Q: The target is the bacterial hydrogenase maturation nickel metallochaperone HypA, and the binder is a 91-residue minibinder. Both chains are numbered in sequence from their first residue.
Target sequence: MHESAMMKNLVRQIDDVATREGAKSVVSISVWLGALSHFTPEHFVEHFREDAKGSLAEGAEVKFEVSNDTQDPKAQDAVLVAVEVSED
Starting binder sequence: SDDDDDDPNLKKYFLFDDLFDIDEDEFVSEELLRAYREVKRRFRELDREYRRLRREGKKEAAEEAEEQLRELFREKMRIERRVQEERERAQ

Predicted complex (target, then binder):
């Protein structure tokens, strides 16, 4: 359940940013995928779409950077790098 | 559609303060701590420049600044790897 816990934390981070900034919606997120995260971009989007339902992150575009570095301390993680929001 | 790039209600937040999550007390090497602080400082400066370029509608320059921000993120990750290795050796 590593992927499920990781996704829920990521959606929470997005929702926290959007709420703090008074945003109406999240337009896009930028995600760094660790080499050992076990996500492809497509697999990530599928899980993200499910977990984002009912949150401000619902419908957000996902932009990726994929790491090849298996020795990275965060190699097993997906890291939220940037969030783009709309106040409309 | 393409007008969304110029929408003043669109704001991008780089979350790098949350990404610099190693307590400075955890560094074994003073040299790595200094490198970590420098990357964080450069990140904040470049993030401000990126936001300025976006507000000014300078799309190509903003894209170049964003790529530099991503390079600094990669440098941060390299430093963190070294920190982890040093901590493991110190145990």
């Amino acid at each position: 359940m590593h992927e499920s816990a990781m996704m829920k934390n990521l959606v929470r981070q997005i929702d926290d940013v959007a709420t703090r900034e008074g945003a109406k919606s999240v337009v896009s997120i930028s995600v760094w995928l660790g080499a050992l995260s076990h996500f492809t971009p497509e697999h990530f989007v599928e899980h993200f779409r499910e977990d984002a339902k009912g949150s401000l992150a619902e419908g957000a575009e996902v932009k990726f950077e994929v790491s090849n570095d298996t020795q990275d301390p965060k190699a097993q993680d997906a890291v939220l790098v940037a969030v783009e929001v709309s106040e409309d | 559609s393409d007008d969304d790039d110029d929408d003043p209600n669109l704001k991008k937040y780089f979350l790098f303060d949350d990404l610099f999550d190693i307590d400075e007390d955890e560094f074994v090497s003073e040299e790595l701590l200094r490198a970590y602080r420098e990357v964080k400082r450069r990140f904040r400066e470049l993030d401000r420049e990126y936001r300025r370029l976006r507000r000014e509608g300078k799309k190509e320059a903003a894209e170049e600044a964003e790529e530099q921000l991503r390079e600094l993120f990669r440098e941060k990750m390299r430093i963190e790897r070294r920190v982890q290795e040093e901590r493991e050796r110190a145990q």
Where on the target does the binder sit?

A: Mostly along the target's edge strand from Val79 to Ser86, running on into Glu87 and Asp88. Nearby are Val27, Ser30, Trp32 and Glu65, the helix residues Val17 and Glu21, and a loop around Pro73 and Lys74. The site is greasy in the middle, with many acids around it. In the starting model, binder strand residues 9 to 15 pair with the target strand through backbone hydrogen bonds, while a binder helix lays Phe73 and Met77 on the target's Trp32. Structures and outcomes here are all computed; no experiment has checked any of them.

Q: Trial 1 is L10R, in the binder's pairing strand. Leu10 packs against the target's Ser86. Would L10R be expected to disrupt binding?

A: No, it is predicted to enhance binding, and L10R becomes the current lead. Arg10 now packs on the target's Val27 and forms a salt bridge with Glu84. A likely reason is that a long basic side chain suits this acidic edge better than leucine does.

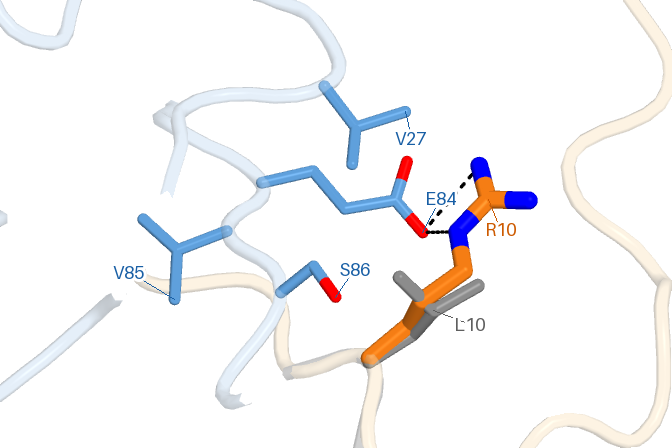
Close-up of L10R, with the old side chain in gray, the new one in orange and the target's Val27, Glu84, Val85 and Ser86 in blue. In every panel, a dashed line is a polar contact in that particular model; the description keeps to bonds found in a majority of the models.

Q: Trial 2 is R10M, at the same position. Arg10 has the Val27 packing and the Glu84 salt bridge just described. Gain, loss or neutral?

A: A predicted loss, so the current lead keeps Arg10. Met10 still packs on the target's Val27, but the salt bridge is gone. Losing the positive charge beside acidic residues probably costs more than methionine's greasy chain returns.

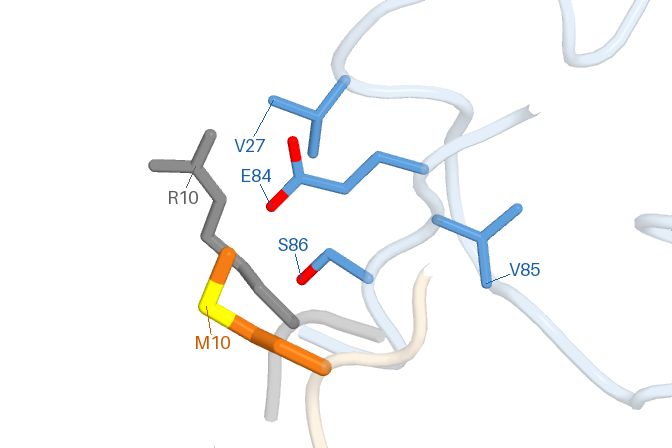
Close-up of R10M, with the target's Val27, Glu84, Val85 and Ser86.

Q: Trial 3 is D3Q, near the binder's N-terminus, where Asp3 has no steady contact with the target. Imagine a binder that differs from the current lead only by this mutation. How would its affinity compare?

A: Comparable, by prediction, and the current lead stays. Gln3 makes no steady contact either, so little at the interface depends on this residue.

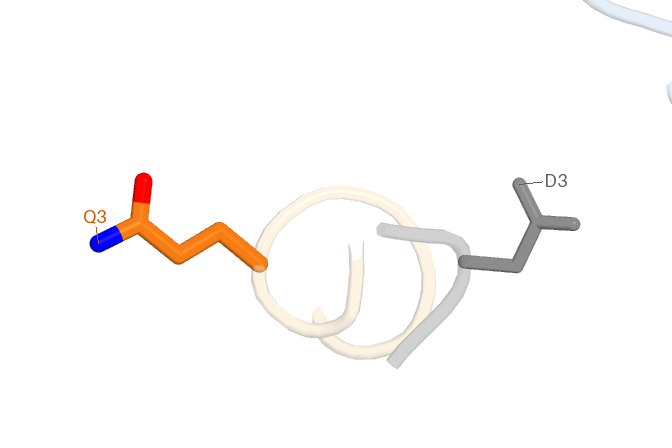
Close-up of D3Q, with the old binder laid onto the new pose and no target residue near enough to draw.

Q: Trial 4 is L19G, in the loop after the pairing strand. Leu19 lightly brushes the target's Val79, Leu80 and Val81. What is the expected affinity change?

A: A decrease, and the mutation is dropped. Gly19 touches nothing steadily, and two contacts elsewhere vanish: the binder's Asp21 salt bridge with the target's Lys74 and its Arg70 hydrogen bond to Ser30. Glycine removes a greasy side chain and loosens the loop, which may explain the loss.

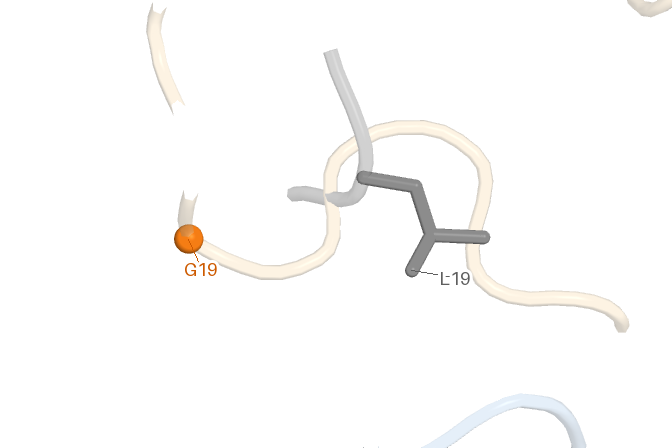
Close-up of L19G, with the old binder laid onto the new pose and no target residue near enough to draw.

Q: Trial 5 is N9R, at the start of the pairing segment. Asn9 makes a backbone hydrogen bond with the target's Glu87, and it both hydrogen-bonds to and packs on Asp88. Would N9R disrupt binding?

A: No, binding is predicted to be essentially undisturbed, and the current lead keeps Asn9. Arg9 retains the backbone bond and the packing, and trades the hydrogen bond to Asp88 for a salt bridge. One polar contact seems to stand in for the other.

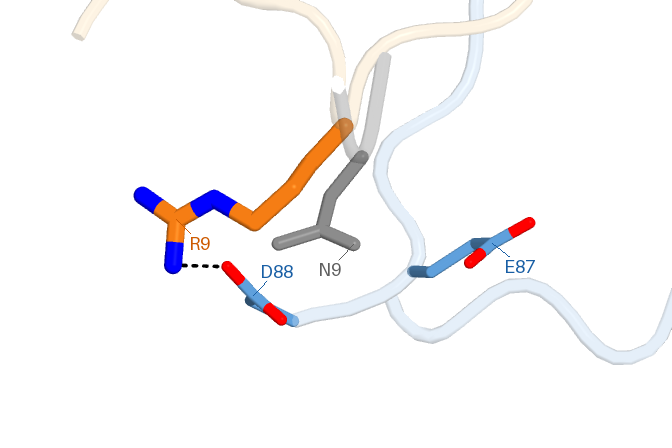
Close-up of N9R, with the target's Glu87 and Asp88.

Q: Trial 6 is F14W + D21E. Phe14, in the strand, packs on the target's Val81 and Ala82; Asp21, in the loop, has a salt bridge with Lys74. Gain, loss or neutral?

A: A predicted loss, and neither mutation is kept. The model does not settle on a trustworthy placement, so the new contacts can't be read. Nor can the loss be assigned to either change.

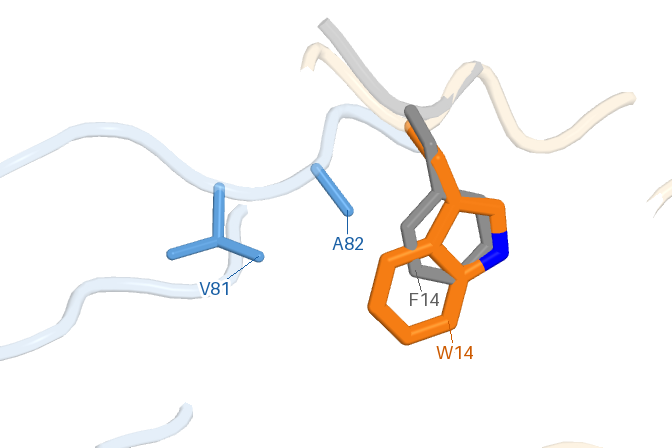
Close-up of F14W from the F14W + D21E design, with the target's Val81 and Ala82.

Q: Trial 7 is F14W + D18G + R70W. Phe14 packs as before, Asp18 only grazes the target's Gln13, and Arg70, on the binder's helix, hydrogen-bonds to Ser30. How would this version's affinity compare with the current lead's?

A: Higher, by prediction, and all three mutations enter the current lead. Trp14 holds the same two residues as Phe14, Gly18 touches nothing steadily, and Trp70 packs on the target's Ser30, Glu65 and Val81. The added aromatic surface may help, but the three changes are not separated.

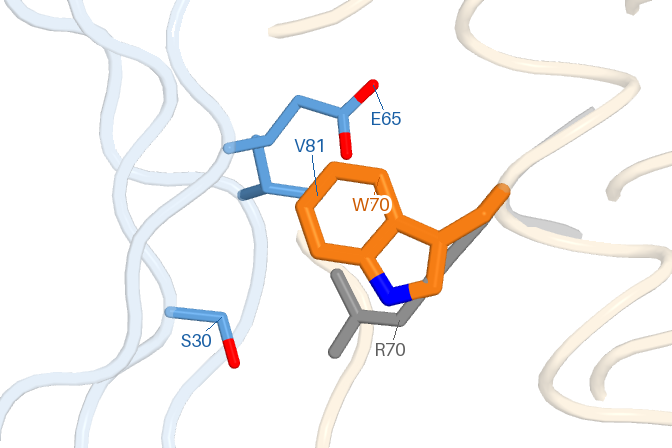
Close-up of R70W from the F14W + D18G + R70W design, with the target's Ser30, Glu65 and Val81.

Q: Trial 8 is Q84Y, near the end of the binder's helix, where Gln84 packs on the target's Pro73. What affinity change is expected?

A: A decrease, so Gln84 stays in the current lead. Tyr84 still packs on Pro73, though the binder's Glu80 loses its salt bridge with the target's Lys74. The bulkier ring may fit poorly here, but the contacts don't settle it.

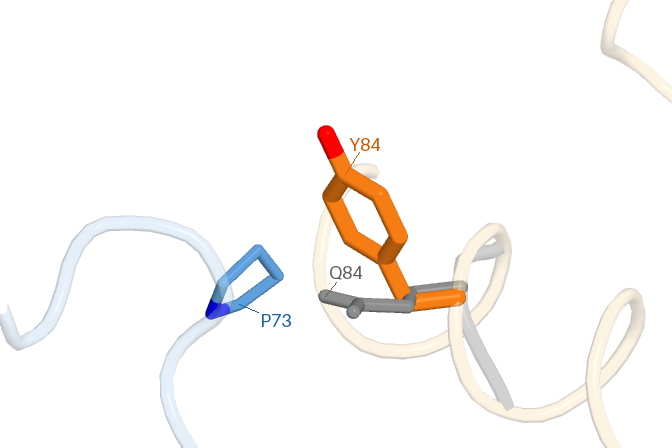
Close-up of Q84Y, with the target's Pro73.

Q: Trial 9 is I22L, in a binder loop, where Ile22 has no steady target contact. Would it disrupt binding?

A: No, predicted binding is about the same, and the current lead is unchanged. Leu22 also stays clear of the target, and the two side chains are alike in size and greasiness.

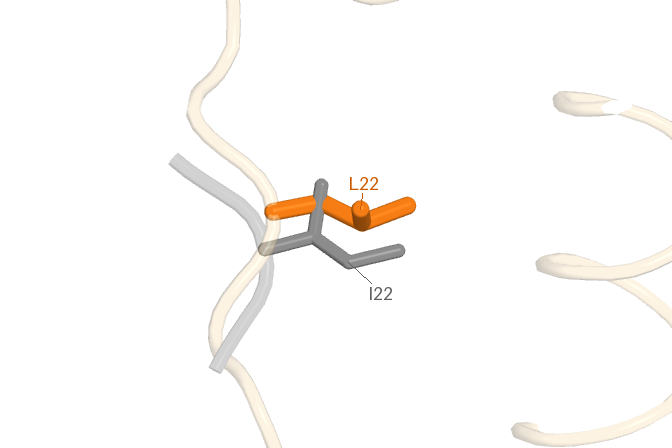
Close-up of I22L, with no target residue near enough to draw.

Q: Trial 10 is F20E + V28E, both in binder loops. Neither Phe20 nor Val28 steadily touches the target. Gain, loss or neutral?

A: A predicted loss; both mutations are discarded. The new glutamates don't reach the target either, yet the binder's Asp21 and Glu80 lose their salt bridges with the target's Lys74. Swapping greasy residues for charged ones may disturb the binder itself, though the pair can't be untangled.

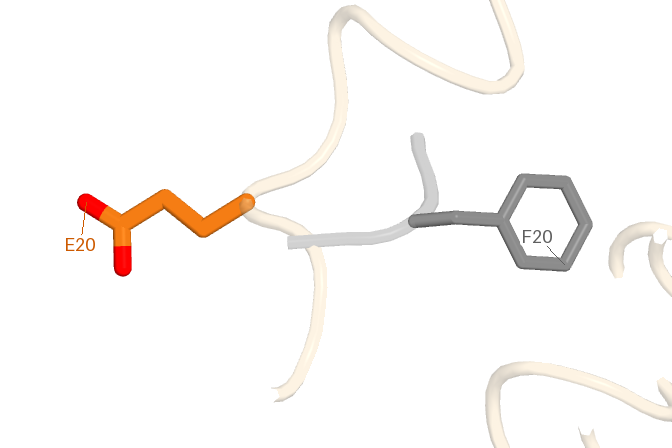
Close-up of F20E from the F20E + V28E design, with the old binder laid onto the new pose and no target residue near enough to draw.

Q: Trial 11 is F73L, on the binder's helix. Phe73 packs on the target's Trp32 and Val81. Imagine that as the only difference from the current lead. How does the affinity compare?

A: Lower, by prediction, and Phe73 stays. Leu73 keeps Val81 but loses Trp32, and Glu80's salt bridge with the target's Lys74 goes too. Leucine lacks the flat aromatic ring that suits a tryptophan neighbor.

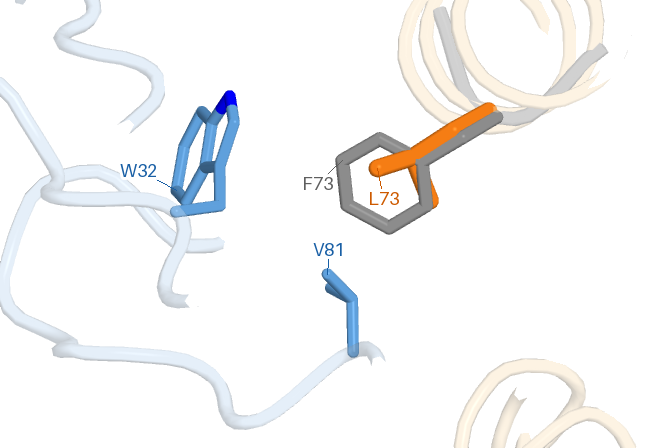
Close-up of F73L, with the target's Trp32 and Val81.

Q: Trial 12 is R10H, back in the strand. Arg10 packs on the target's Val27 and pairs with Glu84. What is the expected affinity change?

A: None to speak of, and the current lead keeps Arg10. His10 packs on Val27 and Ser86 without the salt bridge. Histidine is polar and can carry positive charge, which may be why it is tolerated here.

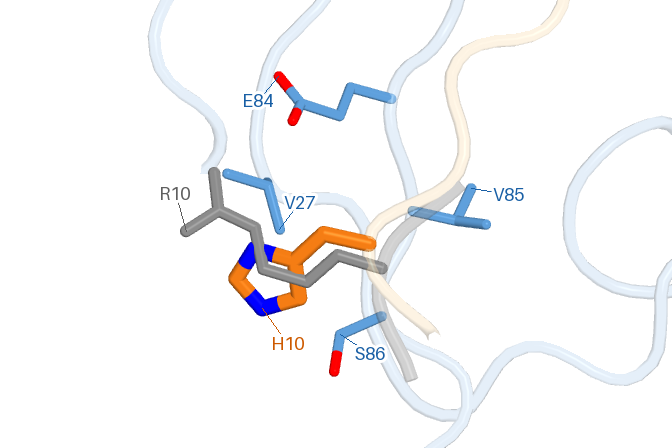
Close-up of R10H, with the target's Val27, Glu84, Val85 and Ser86.

Q: Trial 13 is R10P + L15F. Arg10 is as before; Leu15 packs on the target's Leu80 and Val81 and makes a backbone hydrogen bond with Val81. Would this pair disrupt binding?

A: Yes, binding is predicted to weaken, and the current lead stands. Phe15 keeps the backbone bond and reaches more of the target, from Val17 to Val83. But Pro10 touches only Glu84, and neighboring Asn9 loses its backbone bond with Glu87. Proline's rigidity in a pairing strand is a plausible culprit, not an isolated one.

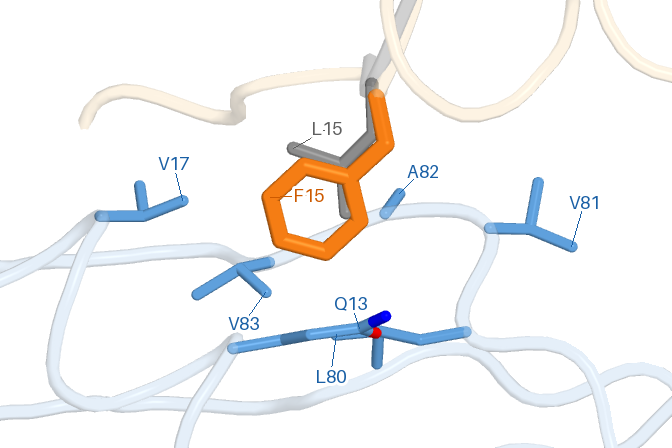
Close-up of L15F from the R10P + L15F design, with the target's Gln13, Val17, Leu80, Val81, Ala82 and Val83.

Q: Trial 14 is F73M, where Phe73 packs on the target's Trp32 and Val81. Gain, loss or neutral?

A: A large predicted loss, so Phe73 remains. Met73 still packs on both residues, so those contacts alone don't account for the size of the drop. As with leucine, the aromatic ring is missing.

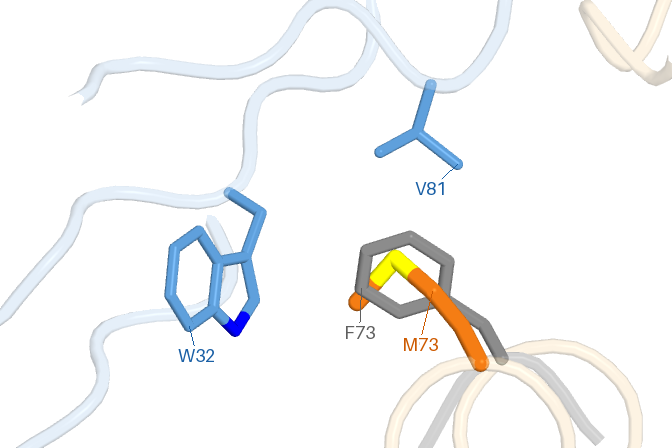
Close-up of F73M, with the target's Trp32 and Val81.

Q: Trial 15 is D6N + Q84Y. Asp6 has no steady target contact, and Gln84 packs on the target's Pro73. How would the affinity compare with the current lead's?

A: Lower, by prediction, and neither mutation is adopted. Asn6 remains out of contact and Tyr84 still packs on Pro73. The contacts don't explain the loss, though Q84Y alone is also predicted to weaken binding.

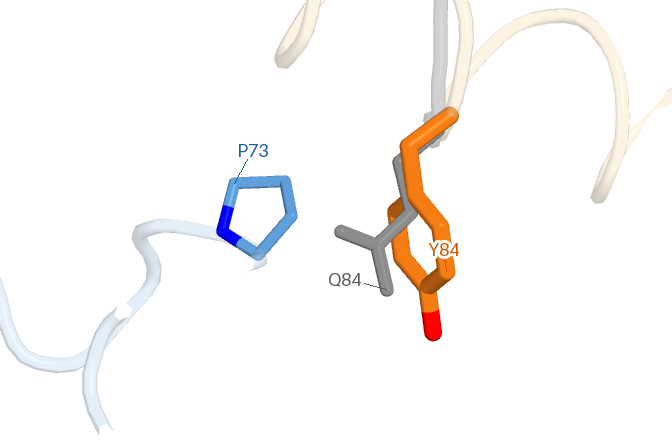
Close-up of Q84Y from the D6N + Q84Y design, with the target's Pro73.

Q: Trial 16 is R10M again, now with Trp14, Gly18 and Trp70 in the background. Arg10 packs on the target's Val27 and pairs with Glu84. What change is expected?

A: A decrease, and Arg10 stays. Met10 packs on Val27, Glu84 and Ser86, more neighbors than before, but has no charge to offer Glu84. That fits the earlier result for the same mutation.

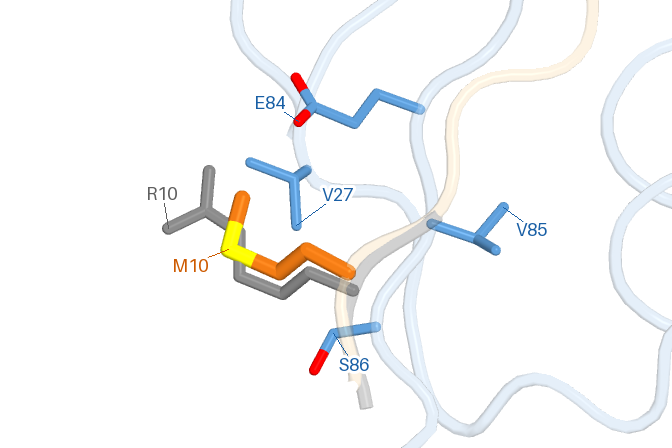
Close-up of R10M in the later background, with the target's Val27, Glu84, Val85 and Ser86.

Q: Trial 17 is K76S + M77L, on the binder's helix. Lys76 sits near the target's Lys74, like charge facing like; Met77 packs on Trp32 and Lys74. Would the pair disrupt binding?

A: No, it is predicted to enhance binding by a large margin, and both mutations join the current lead. Ser76 makes no steady contact, while Leu77 keeps both of Met77's. Removing the repulsion between lysines may contribute, but the two changes are not tested apart.

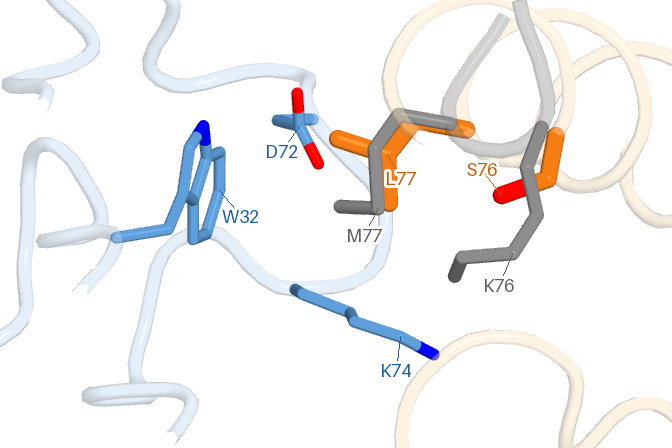
Close-up of K76S + M77L, with the target's Trp32, Asp72 and Lys74.

Q: Trial 18 is K11P + D17A + L19G. Lys11 has a backbone hydrogen bond with the target's Val85 and a salt bridge with Glu87, Asp17 has no steady contact, and Leu19 packs on Val81. Gain, loss or neutral?

A: A large predicted loss, and the current lead is unchanged. The binder shifts on the target. Ala17 gains contact with Leu80 and a backbone bond with Val81, but Pro11 keeps neither of Lys11's bonds and Gly19 touches nothing steadily. Proline is a poor fit for a paired strand, though the blame can't be divided.

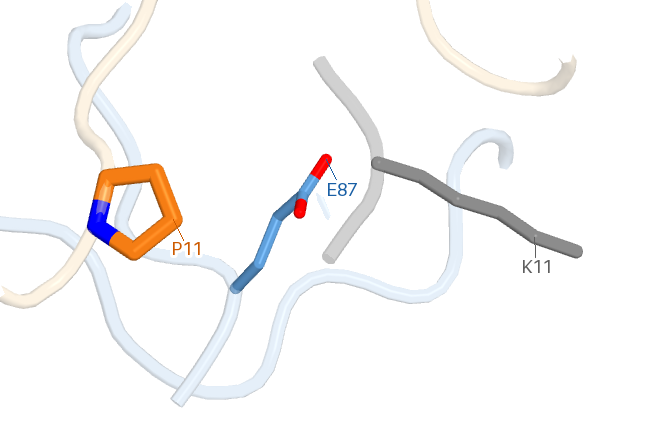
Close-up of K11P from the K11P + D17A + L19G design, with the old binder laid onto the new pose and the target's Glu87.

Q: Trial 19 is R10L + W14F + W70F. Arg10 packs on the target's Val27, Trp14 on Val81 and Ala82, and Trp70 on Trp32, Glu65 and Val81. How would the affinity compare?

A: Lower, by prediction, and none of the three is kept. Leu10 packs on Val27, Glu84 and Ser86, and Phe14 holds its two residues, but Phe70 reaches only Val81. Less aromatic surface and a lost positive charge could both matter; the trial doesn't separate them.

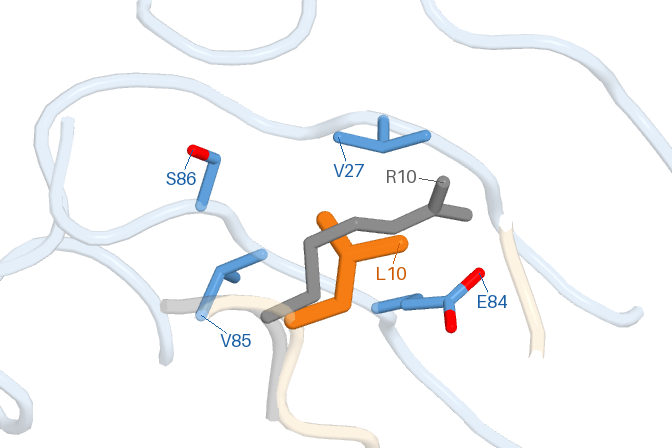
Close-up of R10L from the R10L + W14F + W70F design, with the target's Val27, Glu84, Val85 and Ser86.

Q: So which design ends up best?

A: The one from trial 17, which carries L10R, F14W, D18G, R70W, K76S and M77L. It is predicted to bind far better than the starting design, with a confident modelled interface.
Final binder sequence: SDDDDDDPNRKKYWLFDGLFDIDEDEFVSEELLRAYREVKRRFRELDREYRRLRREGKKEAAEEAEEQLWELFRESLRIERRVQEERERAQ

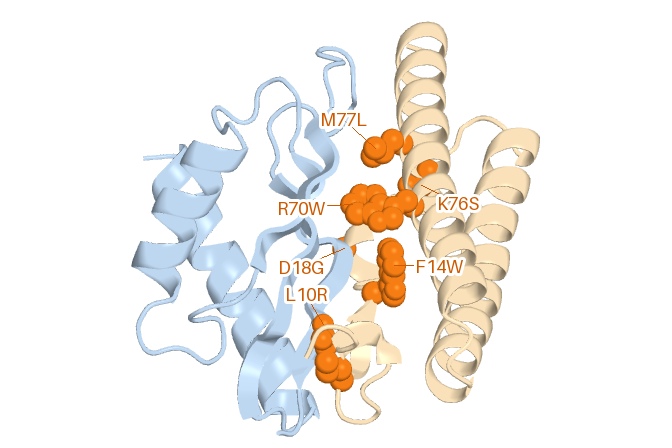
The whole final complex, with the target in pale blue, the binder in pale orange and the side chains that differ from the start as orange spheres.

Q: What does this target want from a binder?

A: The predictions favor a strand that pairs with the target's edge strand, backed by a helix that covers Trp32. At position 10, arginine is the safest choice: histidine holds level, methionine loses twice, and leucine does worse than arginine both in the start and in a later combination. Position 19 wants a greasy side chain, since glycine loses there on its own. Position 73 wants phenylalanine, as neither leucine nor methionine replaces it.

Tryptophan at 14 and 70 looks favorable, but only from combined changes. So does serine at 76 with leucine at 77, where it seems sensible to keep a lysine away from the target's Lys74. Glutamine at 84 is preferred to tyrosine.

What to avoid is proline in the pairing strand, a caution drawn only from combinations, and charges in place of Phe20 and Val28, even though those residues don't touch the target. Positions 3 and 22 tolerate the swaps tried, as does 9, where either asparagine or arginine can engage Asp88.